# Side-chain swaps in a nanobody designed against an N-acetyltransferase domain-containing protein

The target is an N-acetyltransferase domain-containing protein from Bacteroidota.

Target sequence: MKPELEHLPLVKNDEKNRFELENNGHLAFIDFEERDSFIALTHTEAAAELAGTGTATALVEKTLHYIEESGKQLMPYCPYVFAFIQKHPEWKRIVSPKFPAYDKL

Starting nanobody, numbered sequentially along the chain: ELQLVESGGGLVQAGGSLTVSCAASGFTSSTYNMGWSRQAPGKERELVAAITKRLVVQYADTVKGRFTISRDNAKNTLYLQMNSLKPEDTAMYYCAATVRRVGGPRLESFDYWGQGTQVTVSG

Predicted structure:
Amino acid sequence: MKPELEHLPLVKNDEKNRFELENNGHLAFIDFEERDSFIALTHTEAAAELAGTGTATALVEKTLHYIEESGKQLMPYCPYVFAFIQKHPEWKRIVSPKFPAYDKL
Amino acid sequence: ELQLVESGGGLVQAGGSLTVSCAASGFTSSTYNMGWSRQAPGKERELVAAITKRLVVQYADTVKGRFTISRDNAKNTLYLQMNSLKPEDTAMYYCAATVRRVGGPRLESFDYWGQGTQVTVSG
Repeated sequence: MKPELEHLPLVKNDEKNRFELENNGHLAFIDFEERDSFIALTHTEAAAELAGTGTATALVEKTLHYIEESGKQLMPYCPYVFAFIQKHPEWKRIVSPKFPAYDKL
Repeated sequence: ELQLVESGGGLVQAGGSLTVSCAASGFTSSTYNMGWSRQAPGKERELVAAITKRLVVQYADTVKGRFTISRDNAKNTLYLQMNSLKPEDTAMYYCAATVRRVGGPRLESFDYWGQGTQVTVSG
């Protein structure tokens, strides 16, 4: 993660059910569904102005750390997060073994 | 033992701004998840904002967009910047902390509490 992005606060928005990261006034977010034992990440979106800034990657990294610290398991339905974990397989440690596409990670 | 001391409360006109602070002592604040709660007369205490040791923040719907929680680990201090204040923001504001995992939605996770600082917003 780029040093300038490390200090940005991740907002867990329970009203809209999304993790949000704002960089230079532009928003990136991951939609989630939370249950007692897992958090499903369902959709990722970032403002076009954030292309090439590393903000979407920072959003994913911060979100995965939060899920790990919560003690819940991850279900990465979102294609962006799914592809991120394929490139960073150490994160499979928090993916639910019940996730339907686990074997494709 | 962790001790939490709030300061910066006072009287402010509606629409104004105020920052309350919480000085933590006894431990390094960067190892704790922290937050602000408030209690208005005749009401139950409610969570206002929380911040984890990794800077994940959450806000009550009634303050989102107006209040900003932050922490300065070098000074072991938690802040709440309150903008666009309303009379209904009048309450005793309490600092809170815990080492426990982030997993609950509201107040149940906090182990340590300060004695509070009064914020009064006049119309």

All structures and effects on binding are computed predictions, not measurements.

(1) The starting nanobody is the first template, meaning the best design so far. L55V shortens a CDR2 leucine that rests against target His7 and shares a backbone hydrogen bond with target Leu10. Once L55V is introduced, the nanobody is predicted to bind more weakly, and the template stays. The candidate has no reliable modelled pose, but a shorter side chain plausibly reaches His7 less well.

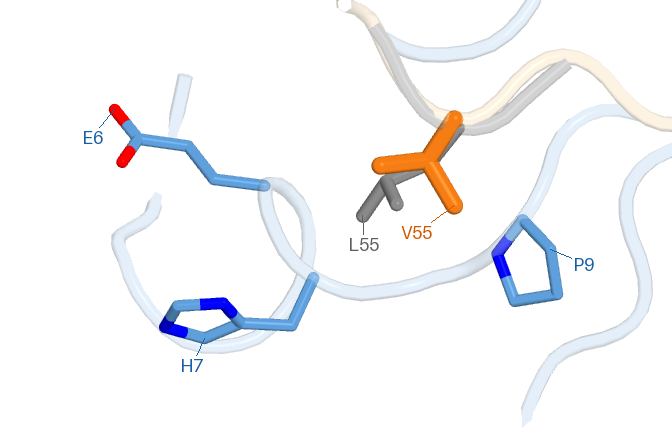
L55V is shown with the old side chain in gray, the new one in orange, and target Glu6, His7 and Pro9 in blue. Here and below, any dashes link polar atoms that lie close in one sampled model; the description keeps to bonds found in a majority of the models.

(2) R54H and V56P both alter CDR2. Binder Arg54 lies against target His65 and forms a salt bridge with Glu69, while binder Val56 contacts target Leu10 and Tyr66. By the model's reckoning, this candidate is a far weaker binder than the template. It cannot be placed with confidence. Proline may distort the backbone that pairs with the target, and histidine is mostly uncharged, but the two effects cannot be separated.

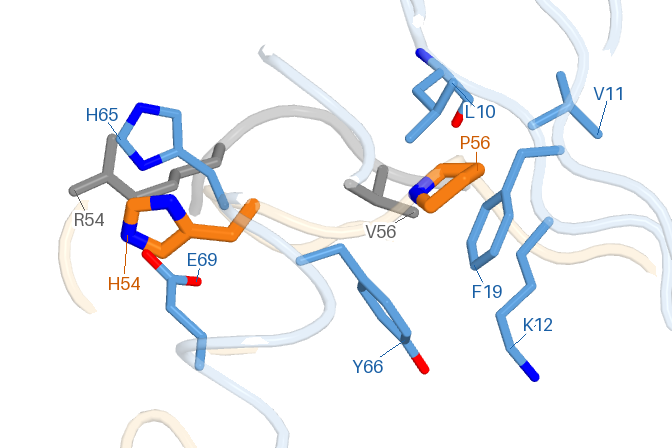
R54H and V56P are overlaid on the template's pose near target Leu10, His65, Tyr66 and Glu69.

(3) S29F replaces a CDR1 serine with no stable target contact, and R101F replaces a CDR3 arginine that grazes target Glu69, Ser70 and Gly71. With both swaps, the complex is expected to form more readily, and this candidate becomes the template. Phe29 makes no lasting contact, and Phe101 only brushes Glu69 and Ser70. Binder Gln58 gains a hydrogen bond to target Tyr66 and binder Gly103 a backbone bond to target Ser70, while binder Arg54 stops packing against Glu69. The loops may settle more favorably, though neither swap can be credited alone.

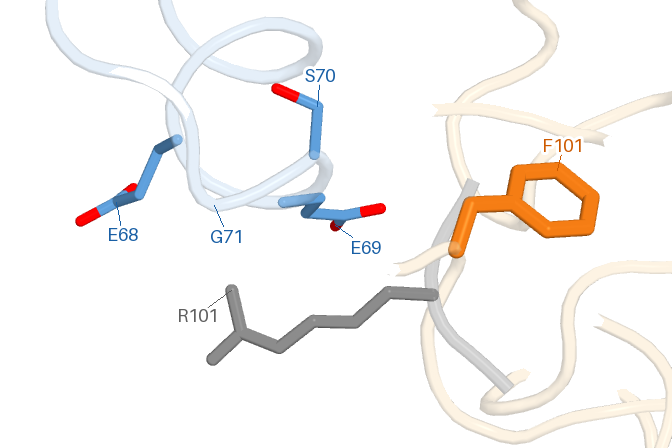
R101F is shown with target Glu68, Glu69, Ser70 and Gly71.

(4) R54Y puts an aromatic ring in place of the CDR2 arginine, which now leans only on target His65. The swap can be regarded as roughly neutral for predicted binding and is not kept. Tyr54 also lies against His65, suggesting that either side chain can supply this contact.

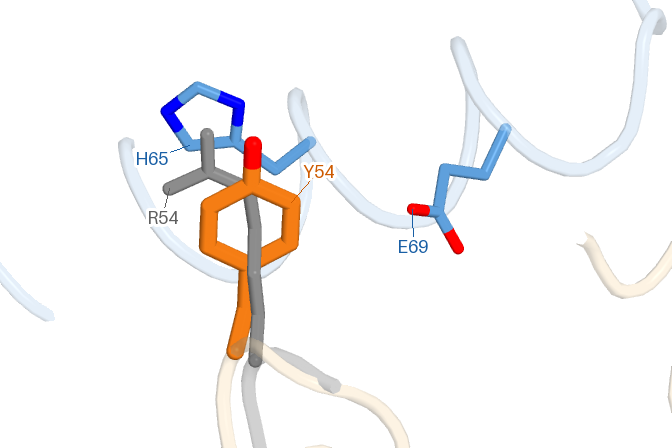
R54Y is shown with target His65 and Glu69.

(5) T52N and V56L change two CDR2 residues that touch target Tyr66, with Val56 also meeting target Leu10. The pair seems to hurt predicted binding greatly and is dropped. No dependable pose emerges. Leucine may be too large for the valine's niche, or asparagine too polar to replace threonine against the ring.

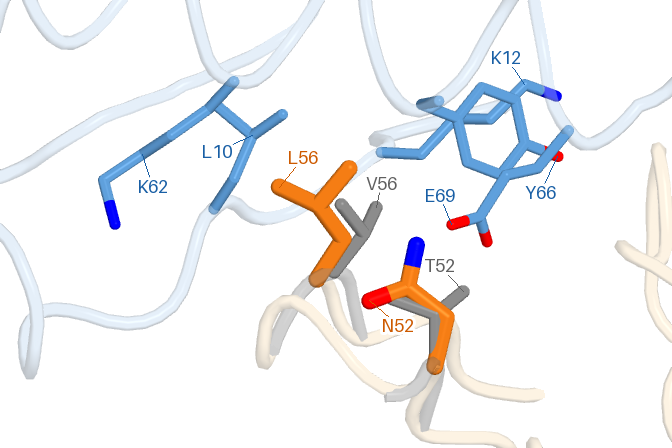
T52N and V56L are overlaid on the template's pose near target Leu10, Lys12 and Tyr66.

(6) R54S removes the CDR2 arginine beside target His65, and R100S removes a CDR3 arginine that hydrogen-bonds to the backbone of target Glu69. Once both are introduced, the nanobody becomes a far weaker binder in the model, and the template stands. The pose is uncertain. Losing two long, positive side chains near an acidic residue could be costly, but each swap's share is unknown.

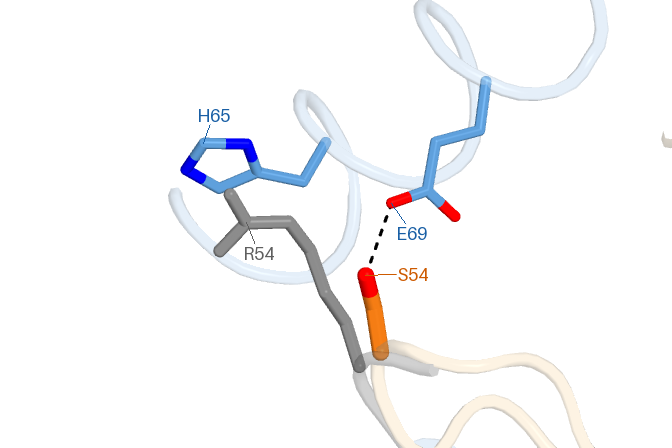
R54S is shown with target His65 and Glu69.

(7) Q58Y replaces a CDR2 glutamine that lies along target Lys12 and hydrogen-bonds to Asp14 and Tyr66. G103H replaces the CDR3 glycine whose backbone bonds to target Ser70. By the model's reckoning, the candidate binds much more weakly than the template. Its placement is unresolved, and either new ring might crowd the surface around Tyr66.

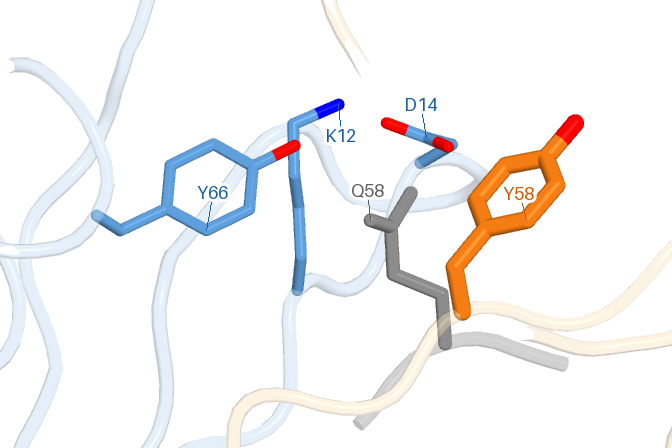
Q58Y is shown with target Lys12, Asp14 and Tyr66.

(8) G103Y alters only that CDR3 glycine, the backbone partner of target Ser70. If the binder undergoes this swap, its complex is predicted to form far less readily, so glycine stays. No trustworthy pose is found. The loop may need glycine's small size or its access to unusual backbone angles.

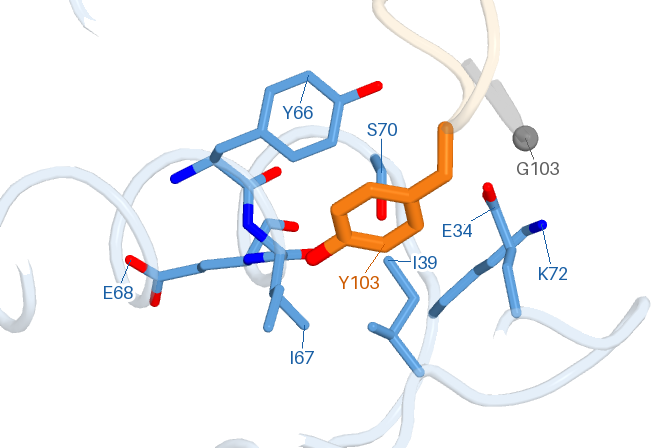
G103Y is overlaid on the template's pose near target Tyr66, Ser70 and Lys72.

(9) G104K adds a long, positive side chain at the next CDR3 glycine, which skims target Tyr66 and Ser70. The swap amounts to a large upgrade in predicted binding and enters the template. Lys104 lightly touches target Asp14. Binder Phe101 now packs against target Tyr66 and Glu69, and binder Arg54 returns to Glu69, while the hydrogen bonds from binder Gln58 and Gly103 are lost. The gain probably reflects a loop shift that seats Phe101, perhaps aided by attraction between lysine and aspartate.

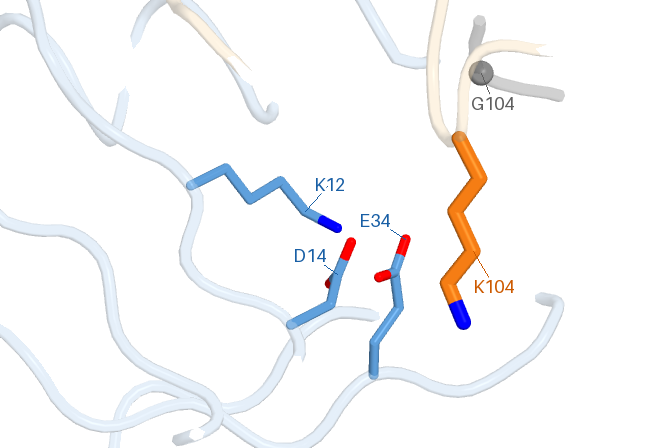
G104K is shown near target Lys12, Asp14 and Glu34, with the earlier binder overlaid on the candidate's pose.

(10) R54Y is applied to the new template, where Arg54 contacts target His65 and Glu69 and forms a salt bridge with the latter. Here the swap seems to hurt predicted binding severely and is rejected. Tyr54 touches Glu69 but loses both His65 and the salt bridge, while the backbone of binder Gly103 bonds to target Tyr66. The ring may fit this arrangement less well than that of candidate 4, and no new charge pair compensates.

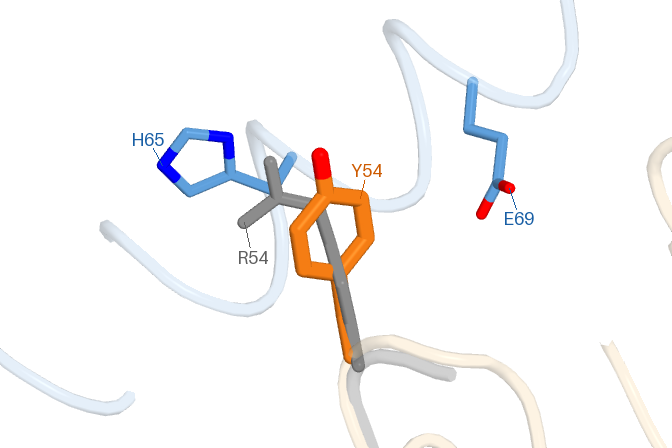
R54Y is shown beside target His65 and Glu69.

(11) R54T gives the same position a small polar residue in place of the arginine spanning target His65 and Glu69. Once it is introduced, modelled binding is neither appreciably tighter nor weaker, and the template keeps arginine. Thr54 hardly reaches Glu69, but neighboring binder Lys53 takes over the salt bridge. This handover may explain why threonine is tolerated here while tyrosine is not.

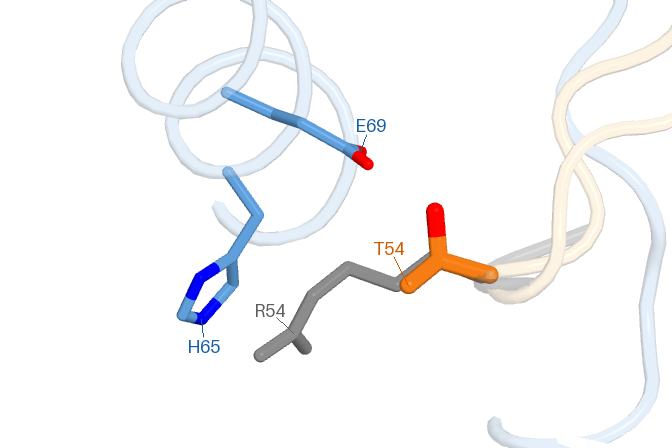
R54T is shown with target His65 and Glu69.

(12) V99P changes a CDR3 valine that has no persistent contact with the target. By the model's reckoning, the candidate is a stronger binder, and it becomes the template. Pro99 also stays clear of the target, while the salt bridge to target Glu69 passes from binder Arg54 to Lys53. Direct contacts do not explain the gain, though proline may stiffen the loop in a useful shape.

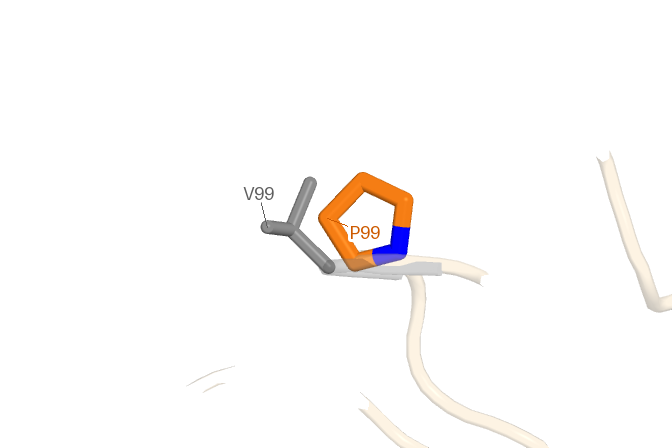
V99P is shown with no target residue close enough to draw.

(13) Q58W enlarges the CDR2 residue beside target Lys12, and F101N replaces the CDR3 ring covering target Tyr66, Glu69 and Ser70. With these swaps, the complex is expected to form much less readily, and neither is kept. Trp58 exchanges its Lys12 contact for a hydrogen bond to target Asp14. Asn101 touches Glu69 and bonds to its backbone but leaves Tyr66 and Ser70, and the Glu69 salt bridge reverts to binder Arg54. The new polar bonds apparently fail to repay the packing lost at one or both sites.

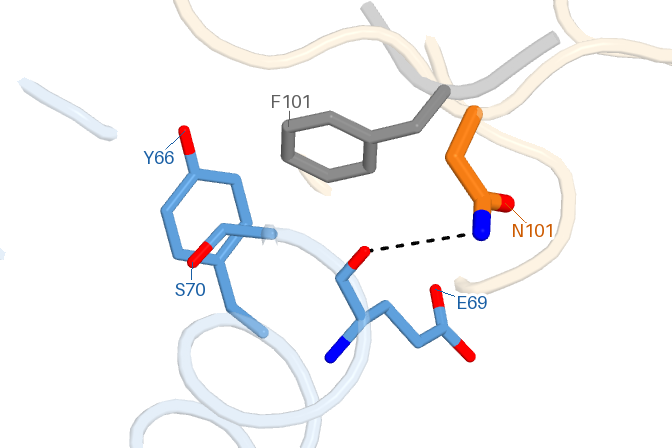
F101N is shown with target Tyr66, Glu69 and Ser70.

(14) L55Y and V57Y fall in the CDR2 stretch whose backbone pairs with target Leu10 and Lys12. Leu55 rests on target His7, and Val57 on target Pro9 and Val11. The pair is a large downgrade to predicted binding and is discarded. Tyr57 preserves the valine's contacts, but Tyr55 loses His7 and the backbone bond to Leu10. Binder Arg54 trades target His65 for a salt bridge with Glu69, and binder Asp61 presses against the like-charged target Glu15. Fraying at position 55 is a plausible cause, although that swap is not isolated.

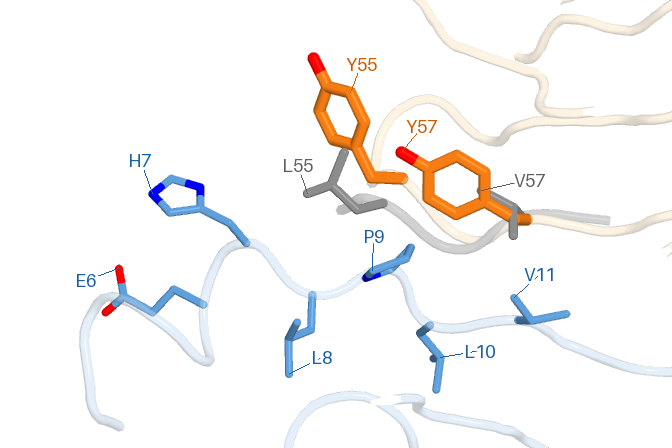
L55Y and V57Y are shown along target Glu6 through Val11.

(15) V56G removes the CDR2 side chain lying against target Leu10 and Tyr66. The swap seems to do great harm to predicted binding, so valine remains. The model finds no convincing pose. Glycine would probably leave a hydrophobic gap and loosen the paired backbone on either side.

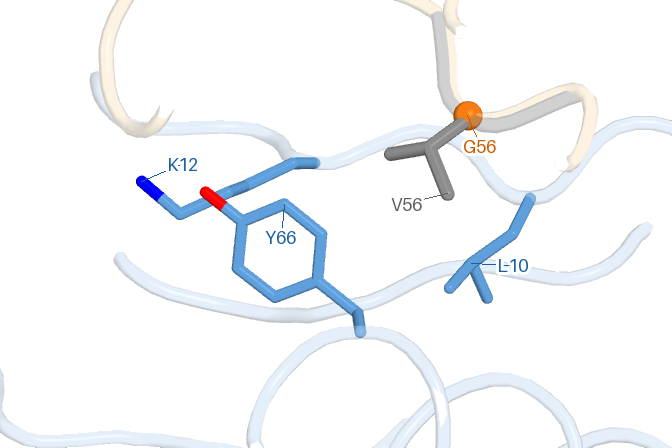
V56G is overlaid on the template's pose near target Leu10, Lys12 and Tyr66.

(16) V102A trims a CDR3 valine in only glancing contact with target Tyr66. Once it is introduced, predicted binding is about as tight as before, and the template is unchanged. Ala102 has no stable contact, the backbone of binder Gly103 bonds to Tyr66, and binder Arg54 leaves target His65. The valine side chain appears to contribute little.

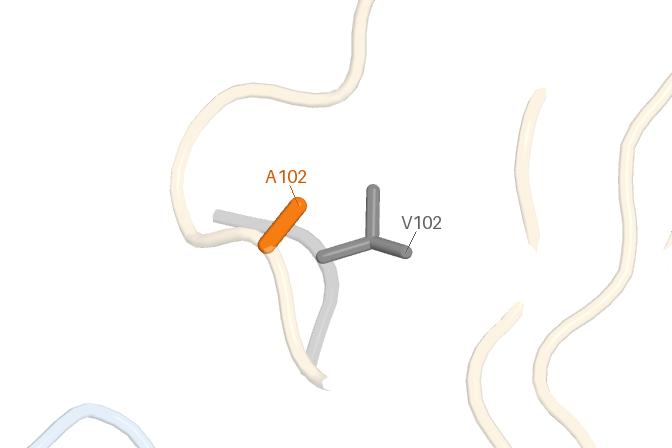
V102A is shown with no target residue within drawing distance.

(17) G103Y is tested on the present template, where the glycine only brushes target Tyr66 and no longer bonds to Ser70. By the model's reckoning, the candidate is a far weaker binder than the template. It again lacks a credible pose, which suggests a need for space or flexibility that is independent of the Ser70 bond.

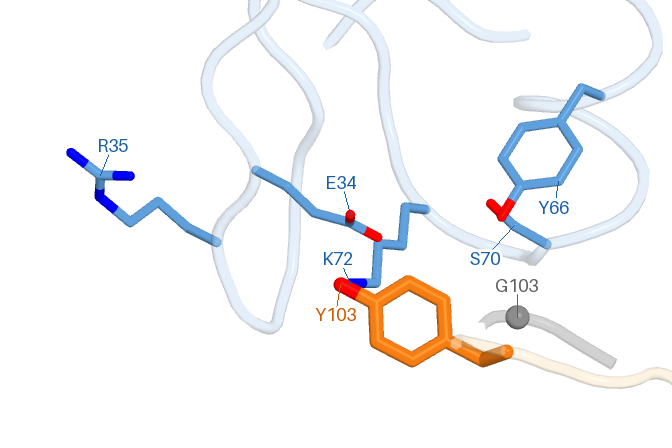
G103Y is overlaid on the template's pose near target Glu34, Tyr66 and Ser70.

(18) F101R restores the starting arginine in place of the CDR3 ring that lies across target Tyr66, Glu69 and Ser70. If the binder undergoes this reversal, its complex is predicted to form far less readily, so phenylalanine stays. Arg101 retains only the Glu69 contact. The Glu69 salt bridge moves from binder Lys53 to Arg54, binder Asp61 meets target Glu15, and binder Gly103 bonds to Tyr66. This single swap suggests that aromatic packing is worth more here than a positive charge near the glutamate.

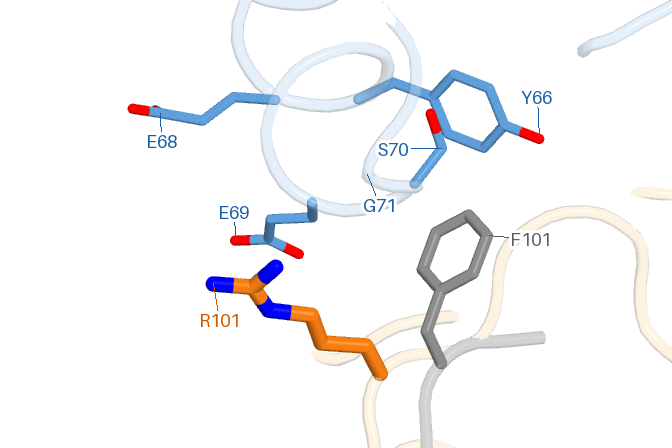
F101R is shown with target Tyr66, Glu69 and Ser70.

(19) G103T places a modest, branched side chain on the CDR3 glycine that grazes target Tyr66. It counts as a large downgrade to predicted binding and is not adopted. No reliable pose results. Since threonine fares as poorly as tyrosine, the constraint may be backbone geometry or a very tight space.

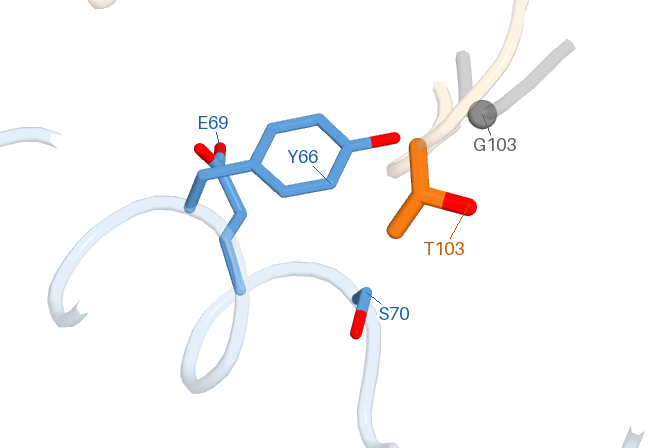
G103T is overlaid on the template's pose near target Tyr66, Glu69 and Ser70.

The best design is candidate 12, which carries S29F, V99P, R101F and G104K. It is predicted to bind far better than the starting nanobody, and its interface is modelled with confidence.

Final sequence: ELQLVESGGGLVQAGGSLTVSCAASGFTFSTYNMGWSRQAPGKERELVAAITKRLVVQYADTVKGRFTISRDNAKNTLYLQMNSLKPEDTAMYYCAATPRFVGKPRLESFDYWGQGTQVTVSG

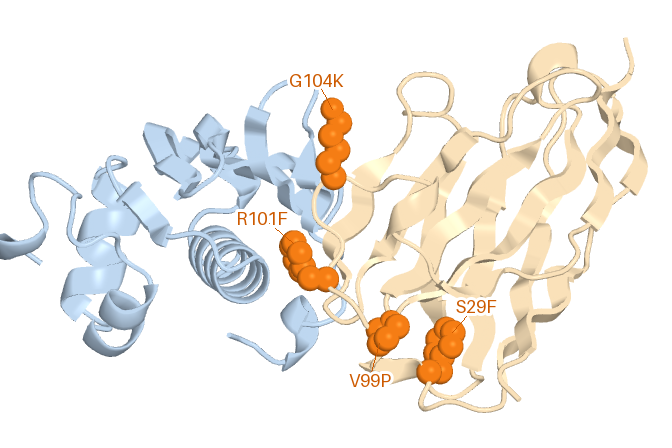
The final complex is shown with the target in pale blue, the binder in pale orange, and side chains that differ from the start as orange spheres.

The predictions favor a binder whose CDR2 backbone pairs with target Leu10 and Lys12 and carries aliphatic side chains of matching size. Binder Leu55 covers target His7, Val56 meets Leu10 and Tyr66, and Val57 lies on Pro9 and Val11. Binder Gln58 continues this surface along target Lys12. A positive partner for target Glu69 also appears useful, supplied in the final design by binder Lys53 while Arg54 rests on target His65. In the framework, Lys64 forms a salt bridge with target Glu15 and Asp61 places a like charge nearby, but neither position is tested.

In CDR3, the predictions favor phenylalanine at 101 against target Tyr66, Glu69 and Ser70, together with proline at 99, glycine at 103 and lysine at 104. These last three make little or no direct contact and probably act through loop shape. Alanine is tolerated at 102, and tolerance at 54 depends on the side chain and the template. The swaps to avoid are valine at 55, glycine at 56, arginine at 101 and added side chains at 103. Proline or leucine at 56, tyrosines at 55 and 57, and aromatic rings at 58 also fare poorly, although that evidence comes only from paired swaps.